Side-chain replacements in a minibinder against precorrin-2 dehydrogenase

The starting design was an 89-residue minibinder with three helices and a long acidic tail, modelled against precorrin-2 dehydrogenase from Eubacteriales Family XIII. Incertae Sedis.

Target sequence: MEHSSYFPLFVDLGRKKILFFGGGKIATRRIGVMSKFTNNIYLISPRATEILDEMSRKNQINWIRDSYDPSYLEDADVVFAATGDPDTDQKIVNHCRERNILVNAASNHQLCDFYFPAVIDKNQTVIGINGSGVDHSGVKELRIRIEEMLDEEYQHENKQDCHGRQK

Starting binder: SQEAIDNGFLQLQLDIVNYFDNAEEAQKVRPKLLKKFQRWMESAGFSKKLQKELTKEFYEVFEETVENFFGPNGPGSPASAGSDSDDDN

Backbone model:
Amino acid sequence: MEHSSYFPLFVDLGRKKILFFGGGKIATRRIGVMSKFTNNIYLISPRATEILDEMSRKNQINWIRDSYDPSYLEDADVVFAATGDPDTDQKIVNHCRERNILVNAASNHQLCDFYFPAVIDKNQTVIGINGSGVDHSGVKELRIRIEEMLDEEYQHENKQDCHGRQK
Amino acid sequence: SQEAIDNGFLQLQLDIVNYFDNAEEAQKVRPKLLKKFQRWMESAGFSKKLQKELTKEFYEVFEETVENFFGPNGPGSPASAGSDSDDDN
């Protein structure tokens, strides 16, 4: 019956400066989720996926084509280290902690001040799901089941009055 | 508007990369994503003619996104294989 000390908070990101170091698969997924909540996301990476490049061209994120440098941490509120290099991620974590900046390291859950949950954002309801780092398949399955449940409720409501007057 | 259409396809690309760890999984859930895309088109008030055209484009964008993201040269290539799901961090 052990419970994680990682408490689920809903954080107002509208006034936070958010940095991602690394523009690969992990950054693409997480930025895709977070960009629905804020535009103040900075991707610092020499390369990025095509999806992240398109998001930058649409002004949904700010892509700086550069490698990690501690100077980028000035005025940062939240940092994601996902460079694909554990030594670089560790360096980012150390520099963040020296500056009291909350940091998540994709390479090692033990380095994380917070976890990134599976997120459902549907019908003005936000649900975060976290398996505390030990049951990835269970969280994925649960997310799918919850989304299916929410879709069924929407369908039942619309079928009771579906002659184009539903709003 | 063309902006709404572009954003709808960007959202499709994000859904594809968010739900799947490989191309094989993506193909299994394509019908569910098509239903989601169709619901979005109806809620956006698009004409039936436009919806038919965008449905054709859905399949093209789906296959291109899967190939680009999960194919041999994508960020999930065999060179990066062996990492677990990123949902746990």

All structures were predicted, and each effect on binding was computed from the modelled interface rather than measured.

The binder's first helix laid Leu10, Gln13, Leu14 and Val17 across a target surface formed by Gly32, Ile51, Met55 and Lys58, while its Tyr19 reached target Arg143 and Glu147. Binder Asp21 formed salt bridges with target Arg29 and Lys140. The second helix met target Asp151, the third rested against target Lys25 and Thr28, and the tail extended to target Asn104 and Phe116. This design served as the reference until a variant outranked it.

1. V17D put a carboxylate in the first helix, where Val17 had packed against target Ile51 and hydrogen-bonded through its backbone to target Arg29. The variant was predicted to bind far worse. It could not be placed reliably on the target, but pressing a charge against isoleucine probably carried a heavy desolvation cost.

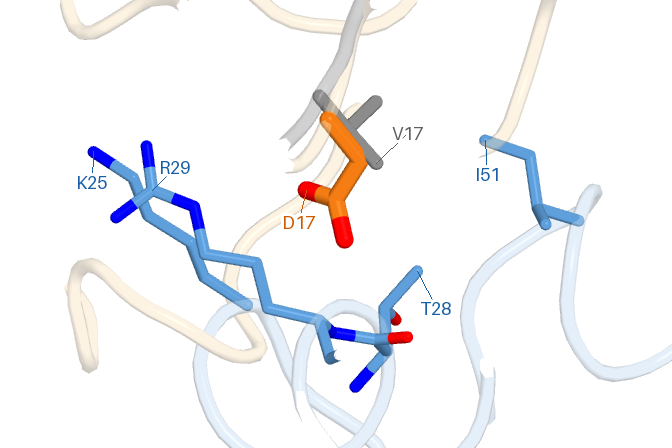
V17D laid onto the earlier design's pose, with the old side chain gray, the new one orange, and target Lys25, Thr28, Arg29 and Ile51 blue. Only one of the repeated predictions is pictured each time, with dashes for its possible hydrogen bonds; the text counts only contacts that most of the models share.

2. F69W enlarged the third-helix aromatic residue that lay against target Lys25 and Thr28. The replacement was expected to enhance affinity, and this variant became the reference. Trp69 kept both contacts and added target Thr49 and Ile51, suggesting that the broader indole covered surface the phenyl ring could not reach.

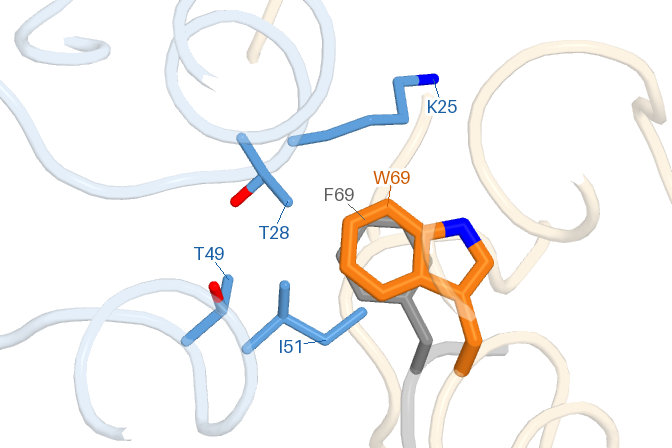
F69W with target Lys25, Thr28, Thr49 and Ile51.

3. V17Q, made on the Trp69 background, exchanged the valine beside target Ile51 and Arg29 for a neutral amide. It ranked far worse than the reference, with no dependable binding mode. Charge alone therefore seemed not to explain the aspartate result, since a longer, uncharged polar group also fared badly.

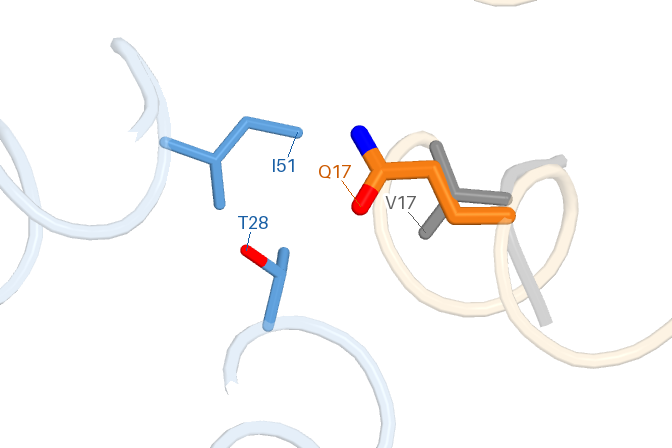
V17Q with target Thr28 and Ile51.

4. S85N changed a tail serine that had no persistent contact with the target. Predicted binding was essentially unchanged, and serine was kept. Asn85 only grazed target Ile26, probably too lightly to matter.

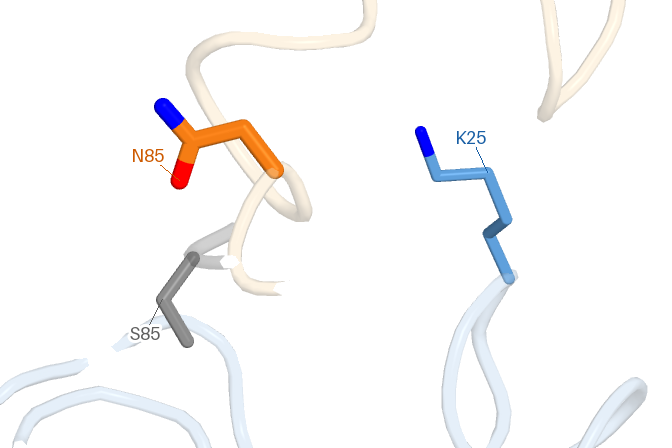
S85N with target Lys25, the old binder laid onto the new pose.

5. W69Y substituted a phenol for the indole that spanned target Lys25, Thr28, Thr49 and Ile51. This was predicted to destabilize the complex, so Trp69 stayed. The variant's placement was too uncertain to assign contacts. Its smaller ring may have given up packing, and since phenylalanine had supported a defined pose, the hydroxyl may also have been awkward to accommodate.

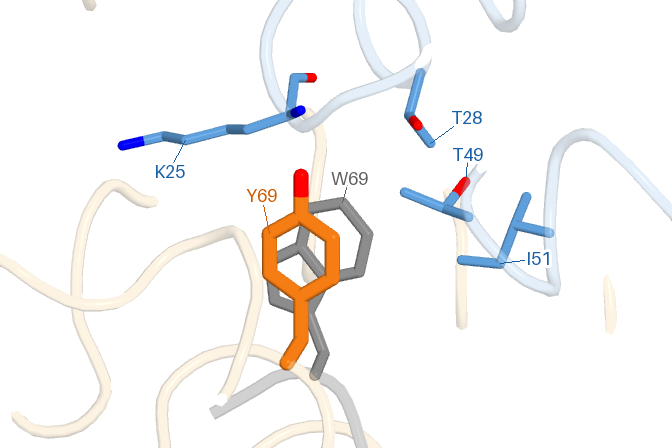
W69Y with target Lys25, Thr28, Thr49 and Ile51.

6. D87R reversed the charge of a tail residue that leaned on target Ile26. The variant ranked about level with the reference and was not carried forward. Arg87 packed against target Ala106 and Ser107, hydrogen-bonded to the backbone of the latter, and used its own backbone to bond to target Arg30. Elsewhere, binder Gln11 lost its hydrogen bond to target Lys36. Gains and losses may have cancelled, or contacts from a flexible tail may have counted for little.

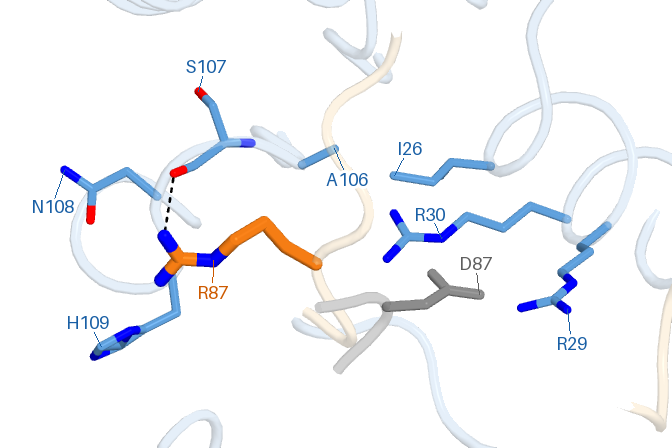
D87R with nearby target residues, including Ile26, Arg30, Ala106 and Ser107.

7. N89D altered the binder's terminal residue, which touched target His109 and made backbone hydrogen bonds to target Asn104 and Phe116. No appreciable change in affinity was expected, and the reference stood. Asp89 nevertheless kept those partners and added a salt bridge to target Arg30, packing against target Tyr115, and backbone bonds to target Ser132 and Gly133. The cost of desolvating another charge may have offset this richer network.

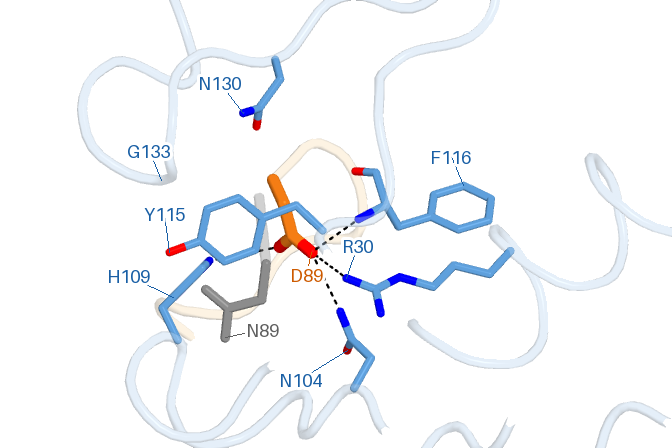
N89D with nearby target residues, including Arg30, Asn104, His109, Tyr115 and Phe116.

8. V17M placed a longer, flexible, nonpolar side chain where valine met target Ile51. It was expected to reduce affinity sharply, and no trustworthy pose emerged. Hydrophobicity was evidently not enough. Taken with aspartate and glutamine, the result suggested that the site favored valine's compact, beta-branched shape.

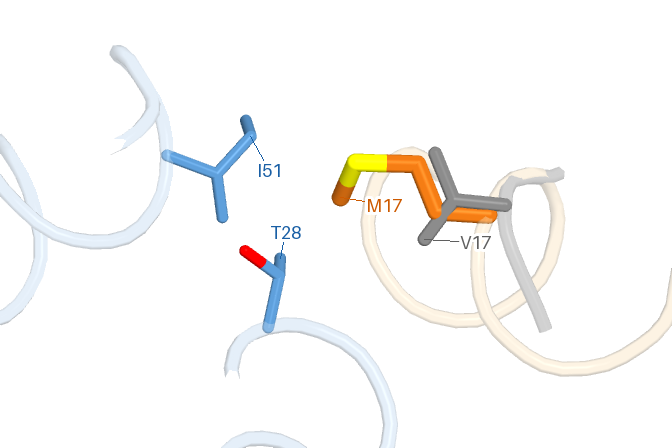
V17M with target Thr28 and Ile51.

9. L14V shortened a first-helix leucine that sat against target Gly32 and Ile51. The variant was predicted to bind about as well as the reference, which kept its leucine. Val14 held on to Gly32 but no longer reached Ile51, and binder Gln11 lost its bond to target Lys36. In possible compensation, binder Leu10 gained packing against target Glu54, and binder Asn18 hydrogen-bonded to the backbone of target Arg29.

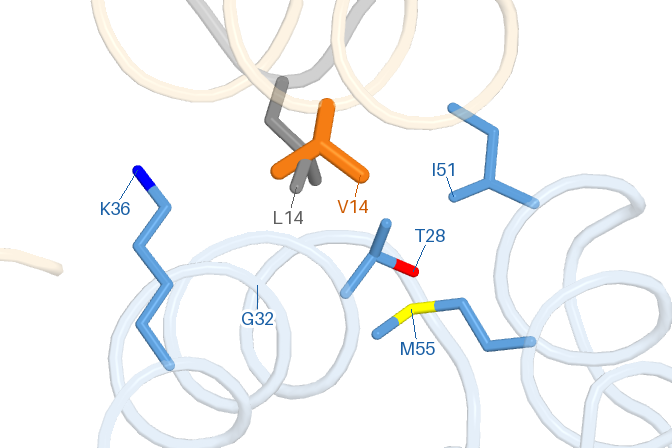
L14V with target Thr28, Gly32, Lys36, Ile51 and Met55.

10. S83N replaced another tail serine with no lasting partner on the target. The ranking hardly moved, and the replacement was set aside. Asn83 found no steady partner either, consistent with a position left largely in solvent.

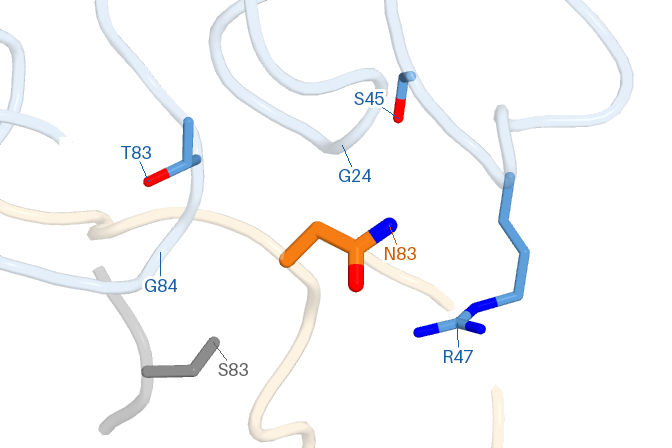
S83N with target Gly24, Ser45, Arg47, Thr83 and Gly84, the old binder laid onto the new pose.

11. D87E kept the negative charge next to target Ile26 but added a methylene group. The predicted stability of the complex stayed much the same, and Asp87 remained. Glu87 made no consistent target contact, and the bond from binder Gln11 to target Lys36 again disappeared. With aspartate, arginine and glutamate ranking alike, this side chain appeared to contribute little.

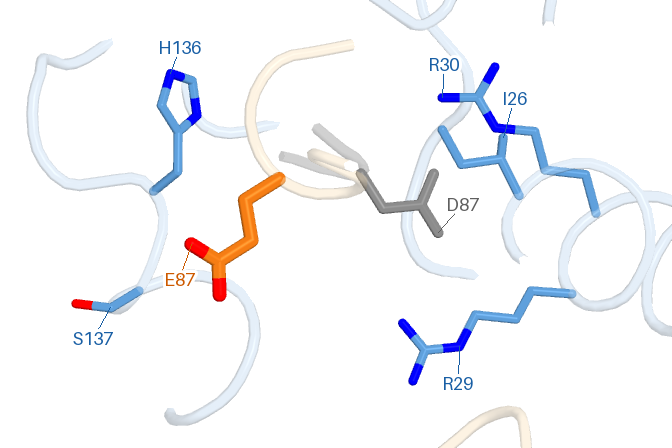
D87E with target Ile26, Arg29, Arg30, His136 and Ser137.

12. Q13F introduced an aromatic ring in the first helix, where glutamine had packed against target Ile51. The variant ranked far below the reference. It had no reliable pose, so contacts could not explain the loss. A rigid ring may have crowded the helix where the slimmer, more flexible glutamine fitted.

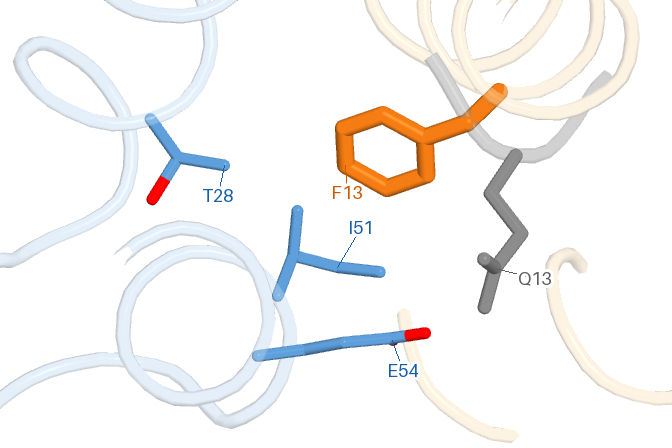
Q13F with target Thr28, Ile51 and Glu54.

13. K32F exchanged a second-helix lysine, salt-bridged to target Glu148, for phenylalanine. Predicted to stabilize the complex, it joined Trp69 in a new reference. Phe32 packed against target Ile144, Glu147 and Glu148, and binder Tyr19 and Val29 also closed on Ile144. Binder Asn18 gained a bond to the backbone of target Arg29, while binder Val17 lost its packing against target Ile51. A nonpolar cluster around Ile144 was probably worth more than a salt bridge competing with water.

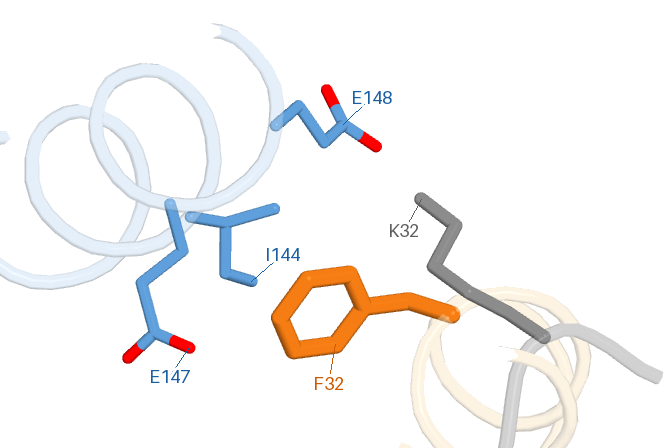
K32F with target Ile144, Glu147 and Glu148.

14. F20A removed the ring from a loop residue whose only contact was a backbone hydrogen bond to target Arg29. The variant was predicted to bind better and became the reference, carrying Phe32 and Trp69 with it. Ala20 preserved the bond, while binder Val29 lost contact with target Ile144. These contacts did not explain the gain, though shedding an unused bulky ring may have let the loop settle more easily.

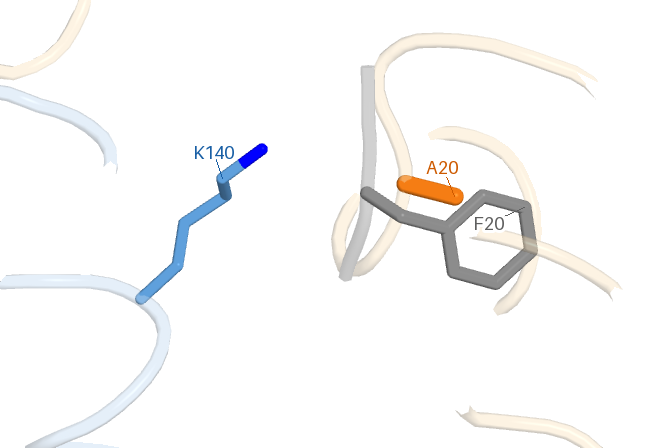
F20A with target Lys140.

15. G82D added an acidic side chain at a tail glycine that had no regular target contact. Expected affinity was about the same, so glycine was retained. Asp82 hydrogen-bonded to the backbone of target Lys25 and packed against target Lys25 and Ile26. Ordering a mobile segment may have cost as much as those contacts returned.

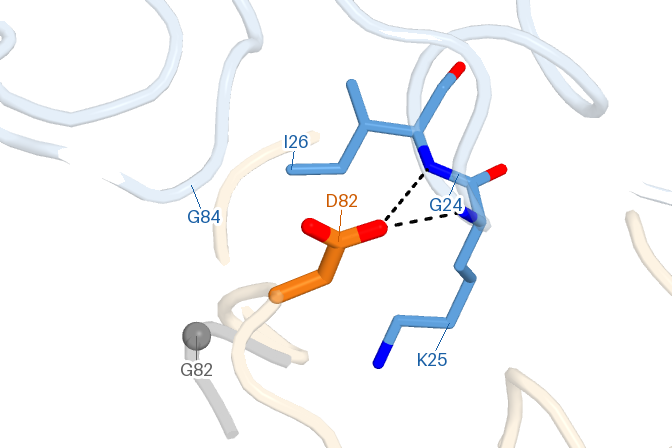
G82D with target Gly24, Lys25, Ile26 and Gly84.

The best design overall was F20A/K32F/F69W, which ranked far better than the start and had a confidently predicted interface.

Final binder: SQEAIDNGFLQLQLDIVNYADNAEEAQKVRPFLLKKFQRWMESAGFSKKLQKELTKEFYEVFEETVENWFGPNGPGSPASAGSDSDDDN

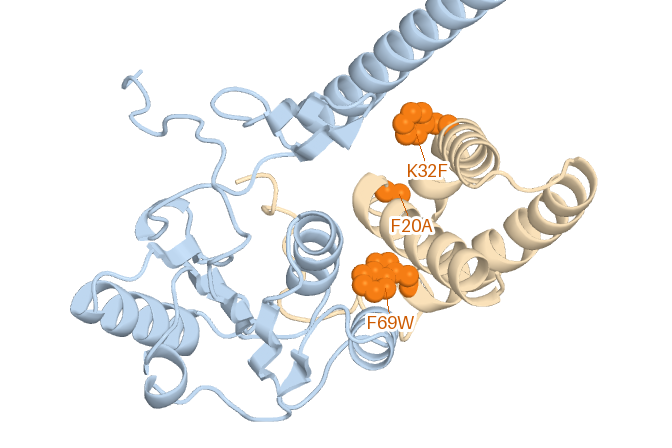
The final complex, with the target pale blue, the binder pale orange, and side chains that differ from the start as orange spheres.

For this target, the predictions favored aromatic packing at two patches: tryptophan at binder position 69 across target Lys25, Thr28, Thr49 and Ile51, and phenylalanine at position 32 against target Ile144 and the nearby glutamates. At binder position 20, which bonded to target Arg29 through its backbone, alanine was preferred to phenylalanine. Binder Leu10, Tyr19, Asp21 and Arg39 supplied further packing and salt bridges, although none was varied.

Near target Ile51, the predictions favored keeping binder Val17 and Gln13, with either leucine or valine at position 14. The replacements to avoid were charged or longer side chains at 17, phenylalanine at 13 and tyrosine at 69. None of the tail replacements improved predicted binding, even those that added hydrogen bonds or a salt bridge.